The target is the copper chaperone CopZ from Thermanaeromonas.

Target sequence: MSFYINEIKALMGSGKWGSQEATVTLIITNMKSDEDTRKLVNTLQTLPGVSSVVPFLSHRRLMITYNSSQITLETIGYHITKLGYHYIHKI

Starting antibody Fv, numbered sequentially along each chain: VH: QVQLQQSGAELVRAGSSVKMSCKASGYTFTDGFINWVKQRPGQGLEWIGYIDPYDGDISYNEKFKGKTTLTVDRSSSTAYMQLRSLTSEDAAVYFCAREDDNFSPYTEGSMESWGQGTTLTVSS VL: DIQMTQTTSSLSASLGDRVTISCRASQDISNKLNWYQQKPDGTVKLLIYYASNLQSGVPSRFSGSGSGTDYSLTISNLEHEDIATYFCQQSYGLTFTFGGGTKLEIK

Computed backbone of the complex, before any changes:
Amino acid sequence: MSFYINEIKALMGSGKWGSQEATVTLIITNMKSDEDTRKLVNTLQTLPGVSSVVPFLSHRRLMITYNSSQITLETIGYHITKLGYHYIHKI
Amino acid sequence: QVQLQQSGAELVRAGSSVKMSCKASGYTFTDGFINWVKQRPGQGLEWIGYIDPYDGDISYNEKFKGKTTLTVDRSSSTAYMQLRSLTSEDAAVYFCAREDDNFSPYTEGSMESWGQGTTLTVSS
Amino acid sequence: DIQMTQTTSSLSASLGDRVTISCRASQDISNKLNWYQQKPDGTVKLLIYYASNLQSGVPSRFSGSGSGTDYSLTISNLEHEDIATYFCQQSYGLTFTFGGGTKLEIK
């Protein structure tokens, strides 16, 4: 196992209680190309409170780290939809 | 230690279907994608698709969409692949392989652990 | 789909040699390139991920290099256990694809 899996698991556990930093993974059902990933990453990374956006194109997923005191997942989802993409939040 | 134990060799008549299994152990079954790979004799490897055992999300190689069905049984930590309407082109060794779902750009799509393969022979 | 090409289908070398196996992608794959070893008995093992990272438990005589479209696997100090077929695989696109394989024999 890589050190990244342990970091991701720790973040998921610590973000549960409305702490300032949260990480979520969203399935983006119509993210199909590099162009799609660039549009999504470039837009979402500019949002105040979003600290990282990591695309996994081969699995149609975005991993988003954000400050839950500054921005909500609902707002992040709105911007995804505004760009013309459909997301699923699995928890 | 991660292990993927695949079901035994199959001899199946053309036109019928076959379902083969891949039983996982040594890790939490929902913490990894199960990929399936085809290898025809003397030829290279062809990716069929993956299934996420956590929620059943599937991605198929377009070449295999009407041919294959991927499923999981979480209670037995087993992944399944069904092939339908068998032809001689389906005669091959089929592997399952675990891909870690740690959401790292470094390990995305790398198949860390492989089953031993299931040989499918198709009779006319 | 991204086409992966291993132009050398078979390669013969002596014990202790250093060999390099090449793999070319039909487009830039941003180091999302993995190498696999398939032993004669059919067993498959990951050697290298993300172009150059050595998988846990793989001997350090294996190394990966390259970027963009051109990638290589180098095996130093060849041993009898290295008799195998070596495949590259890209994980950049929606459809994972493999090179055709390079069979290594020890003469």

All structures and binding effects here are computed, and none has been tested by experiment.

## Variant 1: heavy-chain 103

Heavy-chain Phe103, in CDR-H3, rests against target Thr25, Phe56 and Arg61. What does methionine in its place do?

Prediction: The mutation is expected to enhance affinity greatly and becomes the baseline. Met103 keeps target Phe56 and Arg61 and exchanges Thr25 for His59. A flexible, unbranched side chain may fit this patch better than a rigid ring.

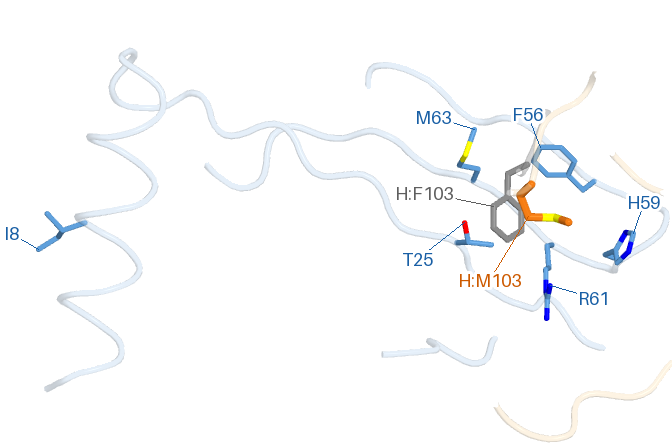
Methionine (orange) in place of heavy-chain Phe103 (gray), with target residues in blue, including Phe56, His59 and Arg61. Each close-up shows one of several predicted models, with close polar atoms joined by dashes; the description keeps to bonds found in a majority of the models.

## Variant 2: light-chain 27

Light-chain Gln27, in CDR-L1, only grazes target Asp34. How does lysine in its place fare?

Prediction: It comes out ahead and is carried forward. Lys27 forms a salt bridge with target Asp34, which probably explains the gain, although heavy-chain Asp55 loses its bridge to target Lys90.

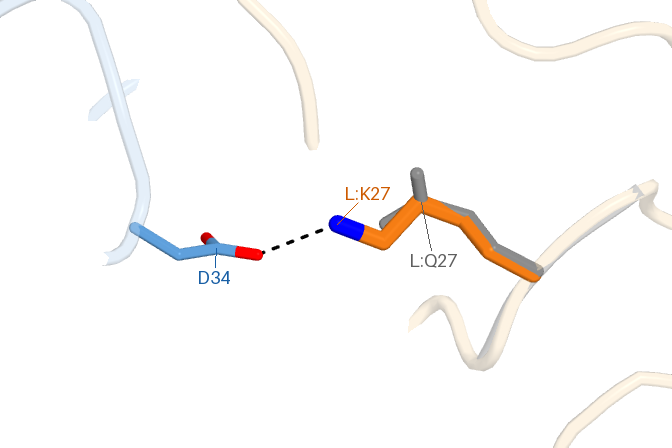
Lysine in place of light-chain Gln27 beside target Asp34, with the earlier binder overlaid on the new pose.

## Variant 3: heavy-chain 99 and 102

In heavy-chain CDR-H3, Glu99 hydrogen-bonds to target His59, while Asn102 has no stable contact. What follows from aspartate in place of Glu99 and glutamine in place of Asn102?

Prediction: The pair is predicted to be very damaging and is dropped. Asp99 keeps the hydrogen bond and Gln102 brushes target Lys90, but the antibody shifts, and heavy-chain Asp52 and Asp57 lose their salt bridges to target Arg61. A new bridge from heavy-chain Asp101 apparently cannot compensate.

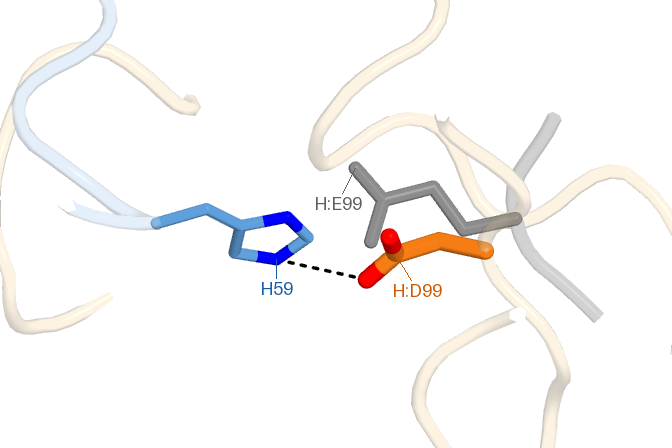
Aspartate in place of heavy-chain Glu99, with target His59.

## Variant 4: heavy-chain 54 and 103

Heavy-chain Tyr54, in CDR-H2, hydrogen-bonds to the backbone of target Ile91, and heavy-chain Met103 meets target Phe56, His59 and Arg61. What about phenylalanine in place of Tyr54 and isoleucine in place of Met103?

Prediction: The combination is computed to be unfavorable, so the baseline stands. Phe54 lies against target Ile27, Ile88 and Lys90, while Ile103 misses Arg61. The antibody moves, breaking the salt bridges from heavy-chain Asp57 to target Arg61 and light-chain Lys27 to target Asp34. Either mutation could be responsible.

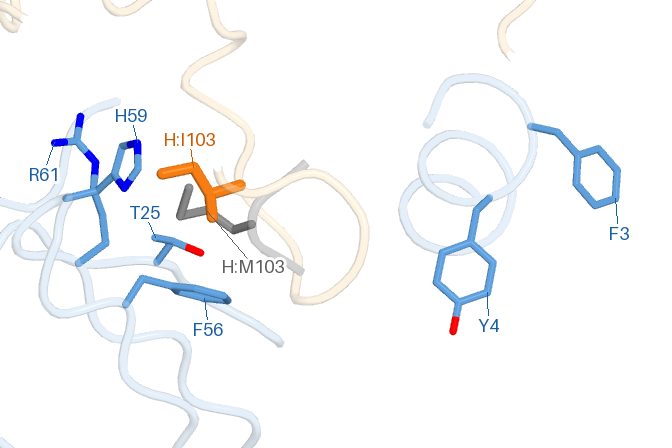
Isoleucine in place of heavy-chain Met103, near target Phe56, His59 and Arg61.

## Variant 5: heavy-chain 108, light-chain 93

Heavy-chain Glu108, in CDR-H3, touches target Phe56 and hydrogen-bonds to Ser58, which light-chain Gly93 in CDR-L3 skims. What happens with arginine in place of Glu108 and asparagine in place of Gly93?

Prediction: The variant is expected to reduce affinity sharply and is discarded. No reliable binding pose emerges, so contacts cannot be assigned. Charge reversal near a basic target patch, or crowding where glycine was, might be the cause.

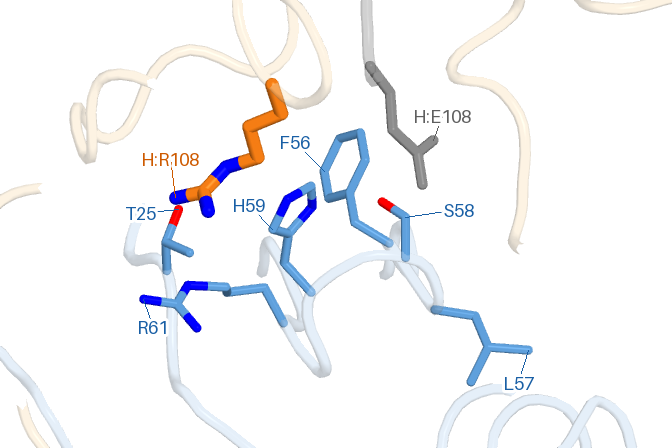
Arginine in place of heavy-chain Glu108, with target Phe56, Ser58, His59 and Arg61.

## Variant 6: heavy-chain 31 and 104

Heavy-chain Asp31, in CDR-H1, has no lasting target contact, and heavy-chain Ser104, in CDR-H3, just reaches target Phe56. How do asparagine in place of Asp31 and phenylalanine in place of Ser104 fare?

Prediction: They come out far behind and are not kept. Phe104 leans on target Met63, but heavy-chain Met103 loses target Arg61. The added ring may disturb its neighbor, though the lost charge at position 31 could also matter.

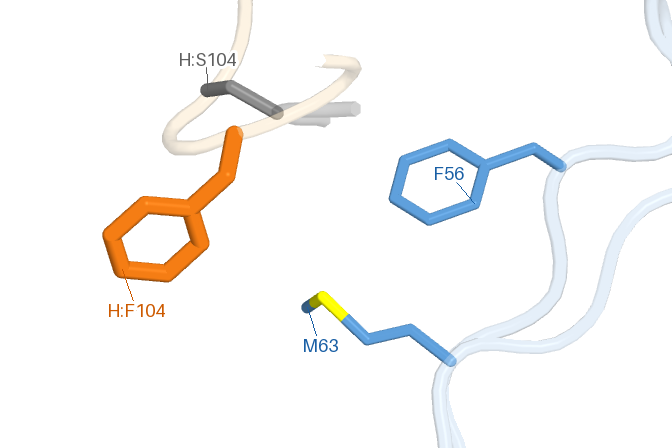
Phenylalanine in place of heavy-chain Ser104, with target Phe56 and Met63.

## Variant 7: heavy-chain 104

What does tyrosine in place of heavy-chain Ser104, which lightly touches target Phe56, do alone?

Prediction: It is predicted to diminish binding, so serine stays. Tyr104 finds no stable target contact, suggesting that the loop takes on bulk for no return.

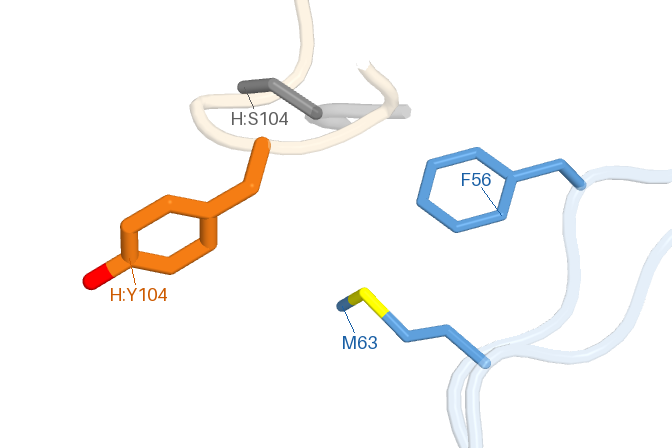
Tyrosine in place of heavy-chain Ser104, with target Phe56 and Met63.

## Variant 8: heavy-chain 54 and 106

Heavy-chain Tyr54 hydrogen-bonds to the target backbone at Ile91, while heavy-chain Tyr106, in CDR-H3, has no consistent target partner. What comes of lysine in place of Tyr54 and serine in place of Tyr106?

Prediction: The pair is predicted to boost binding and joins the baseline. Neither new residue holds a target contact, but heavy-chain Asp55 regains its salt bridge to target Lys90. The benefit seems indirect and cannot be assigned to either mutation.

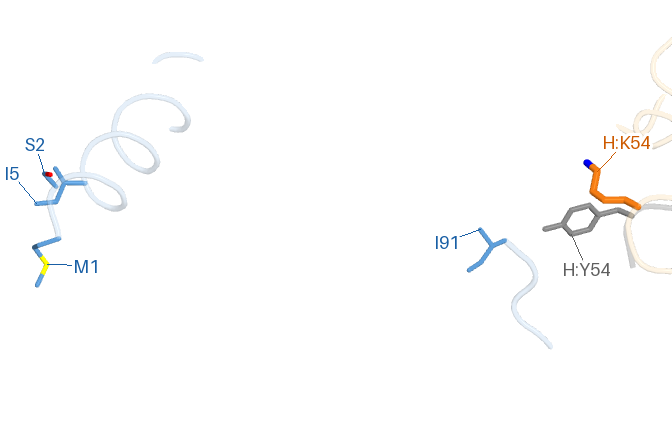
Lysine in place of heavy-chain Tyr54, with target Met1, Ser2, Ile5 and Ile91.

## Variant 9: heavy-chain 108

Heavy-chain Glu108 sits against target Phe56 and Ser58, hydrogen-bonding to the latter. What is the effect of aspartate in its place?

Prediction: The mutation is predicted to be tolerated, without gain, and is not adopted. Asp108 retains the hydrogen bond and the contact with target Phe56, so the shorter acid seems sufficient.

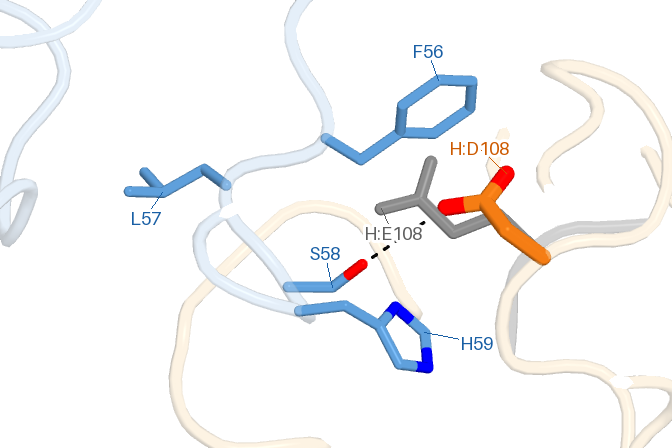
Aspartate in place of heavy-chain Glu108, near target Phe56 and Ser58.

## Variant 10: heavy-chain 108 again

What about methionine in place of heavy-chain Glu108, the same partner of target Phe56 and Ser58?

Prediction: It comes out about level, and the baseline stays. Met108 touches target Phe56 and His59 without the Ser58 hydrogen bond, while heavy-chain Tyr50 gains one to target Arg61. Gains and losses may cancel, and an acid appears unnecessary here.

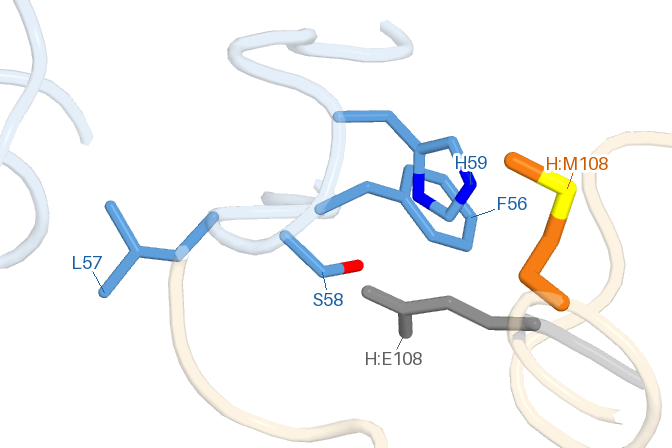
Methionine in place of heavy-chain Glu108, near target Phe56, Ser58 and His59.

## Variant 11: light-chain 91

Light-chain Ser91, in CDR-L3, makes glancing contact with target Ser58. How does threonine in its place fare?

Prediction: The mutation is computed to be neutral and is not kept. Thr91 is similarly peripheral, so its extra methyl group probably has little to engage.

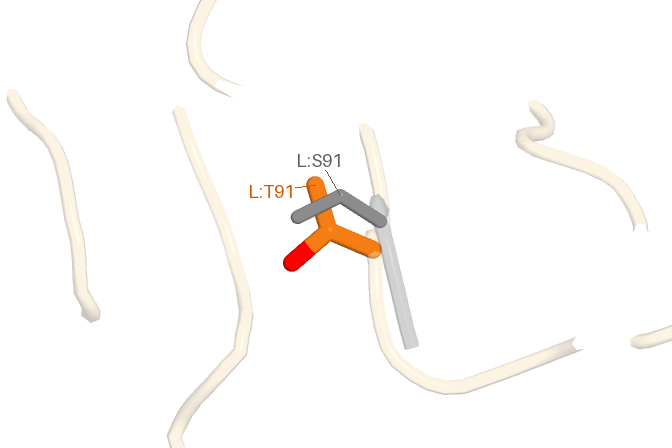
Threonine in place of light-chain Ser91, with no target residue near enough to show.

## Variant 12: heavy-chain 104, light-chain 96

Heavy-chain Ser104 grazes target Phe56, and light-chain Phe96, in CDR-L3, rests on target Ser58. What follows from tyrosine in place of Ser104 and asparagine in place of Phe96?

Prediction: Expected affinity is about the same, and the baseline holds. Tyr104 only brushes target Phe56, and Asn96 has no stable contact. New hydrogen bonds elsewhere, to target Ser58, His59 and Arg60, may offset the cost that Tyr104 alone carries on the earlier baseline.

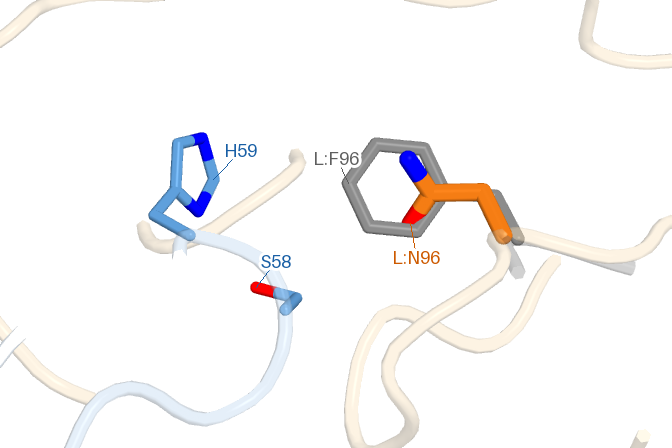
Asparagine in place of light-chain Phe96, with target Ser58 and His59.

## Variant 13: light-chain 92 and 96

Light-chain Tyr92, in CDR-L3, lies against target Asp34 and hydrogen-bonds to it, while light-chain Phe96 meets target Ser58. What does valine in place of each do?

Prediction: The pair is computed to be strongly unfavorable and is dropped. Val92 leaves target Asp34 and merely skims Leu57 and Ser58, and Val96 holds no contact. Valine is probably too short to substitute, and it lacks tyrosine's hydroxyl.

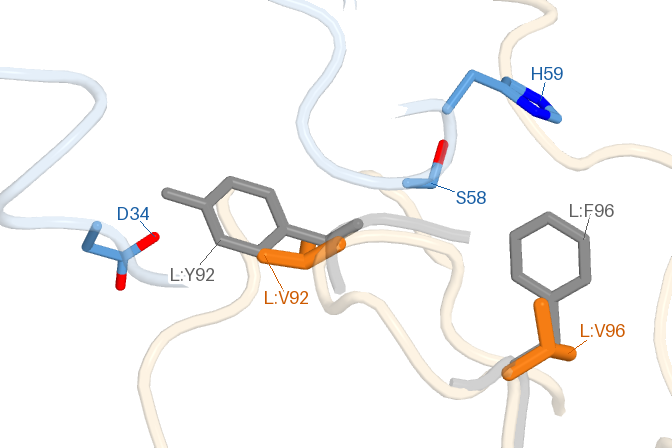
Valines in place of light-chain Tyr92 and Phe96, with target Asp34, Ser58 and His59.

## Variant 14: light-chain 91 and 92

Light-chain Ser91 brushes target Ser58, and light-chain Tyr92 engages target Asp34. What happens with tyrosine in place of Ser91 and leucine in place of Tyr92?

Prediction: The variant comes out far behind and is set aside. Both new residues only graze the target around Ser58. As in variant 13, Tyr92's bond to target Asp34 disappears, a likely shared cause, though neither variant isolates it.

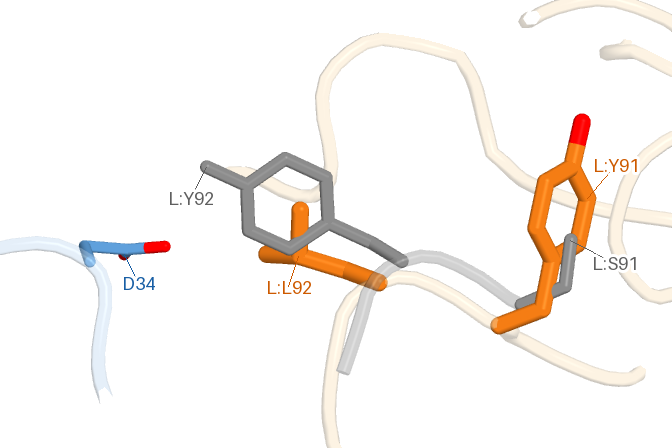
Tyrosine in place of light-chain Ser91 and leucine in place of Tyr92, with target Asp34.

## Variant 15: heavy-chain 52, light-chain 94

Heavy-chain Asp52, in CDR-H2, forms a salt bridge with target Arg61, and light-chain Leu94, in CDR-L3, touches target Lys32, Leu57 and Arg60. What about serine in place of Asp52 and threonine in place of Leu94?

Prediction: The pair is predicted to be tolerated but does not replace the baseline. Ser52 loses the bridge, and Thr94 keeps target Lys32 and Leu57. Heavy-chain Asp55 now pairs with target Arg61, plausibly covering for the missing acid.

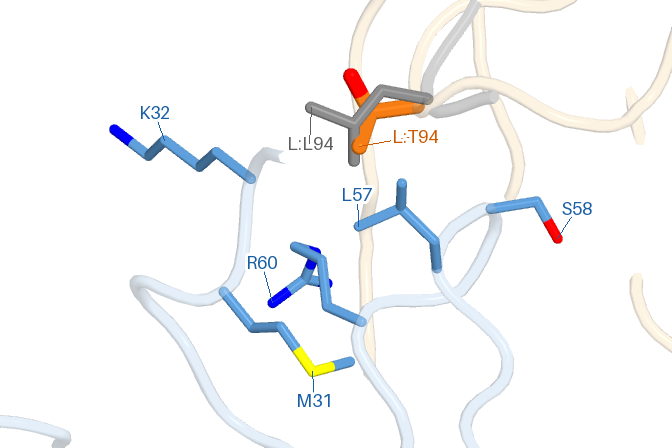
Threonine in place of light-chain Leu94, near target Lys32, Leu57 and Arg60.

## Variant 16: heavy-chain 103, light-chain 27

Heavy-chain Met103 contacts target Phe56, His59 and Arg61, and light-chain Lys27 pairs with target Asp34. How do phenylalanine in place of Met103 and glutamine in place of Lys27 fare?

Prediction: Restoring these starting residues is predicted to diminish binding greatly, so the baseline stands. Gln27 loses the salt bridge. Phe103 touches all of methionine's partners plus target Thr25, so contacts alone do not explain methionine's advantage in variant 1.

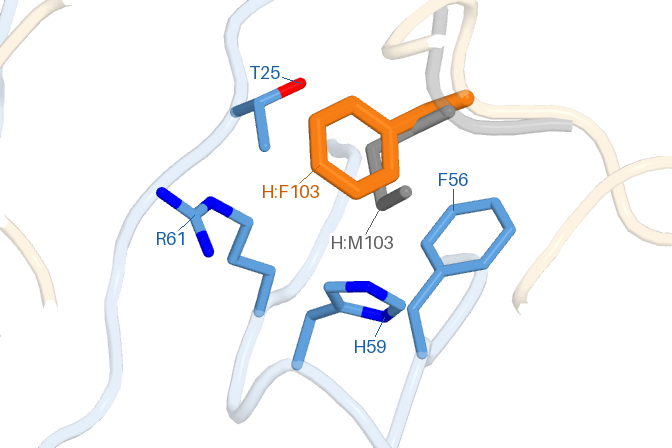
Phenylalanine in place of heavy-chain Met103, with target Thr25, Phe56, His59 and Arg61.

## What the predictions favor

The best design is variant 8, far ahead of the start in the prediction, with heavy-chain Lys54, Met103 and Ser106 and light-chain Lys27.

Its sequence: VH: QVQLQQSGAELVRAGSSVKMSCKASGYTFTDGFINWVKQRPGQGLEWIGYIDPKDGDISYNEKFKGKTTLTVDRSSSTAYMQLRSLTSEDAAVYFCAREDDNMSPSTEGSMESWGQGTTLTVSS VL: DIQMTQTTSSLSASLGDRVTISCRASKDISNKLNWYQQKPDGTVKLLIYYASNLQSGVPSRFSGSGSGTDYSLTISNLEHEDIATYFCQQSYGLTFTFGGGTKLEIK

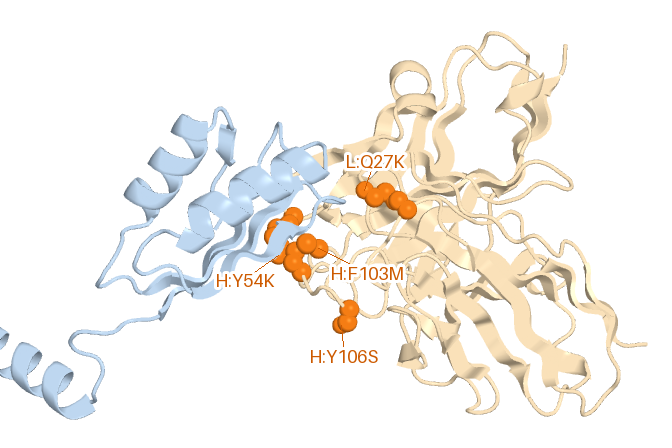
The final complex, with the target pale blue, the antibody pale orange and mutated side chains as orange spheres.

The predictions favor a binder centered on target Phe56 through Arg61. Flexible methionine suits heavy-chain position 103, with heavy-chain Phe33, Tyr50 and Glu99 also engaging target His59. Acids at heavy-chain 52, 55 and 57 complement target Arg60, Arg61 and Lys90, and one may cover for another. Target Asp34 is best served by a positive charge at light-chain 27 and, apparently, a hydrogen-bonding tyrosine at light-chain 92.

Heavy-chain 108 accepts either acid or methionine, and light-chain 91, 94 and 96 show some latitude. The predictions argue against aromatic residues at heavy-chain 104, which bring no gain, and against combinations that replace light-chain Tyr92, pair heavy-chain Arg108 with light-chain Asn93, or pull the CDR-H2 acids away from target Arg61.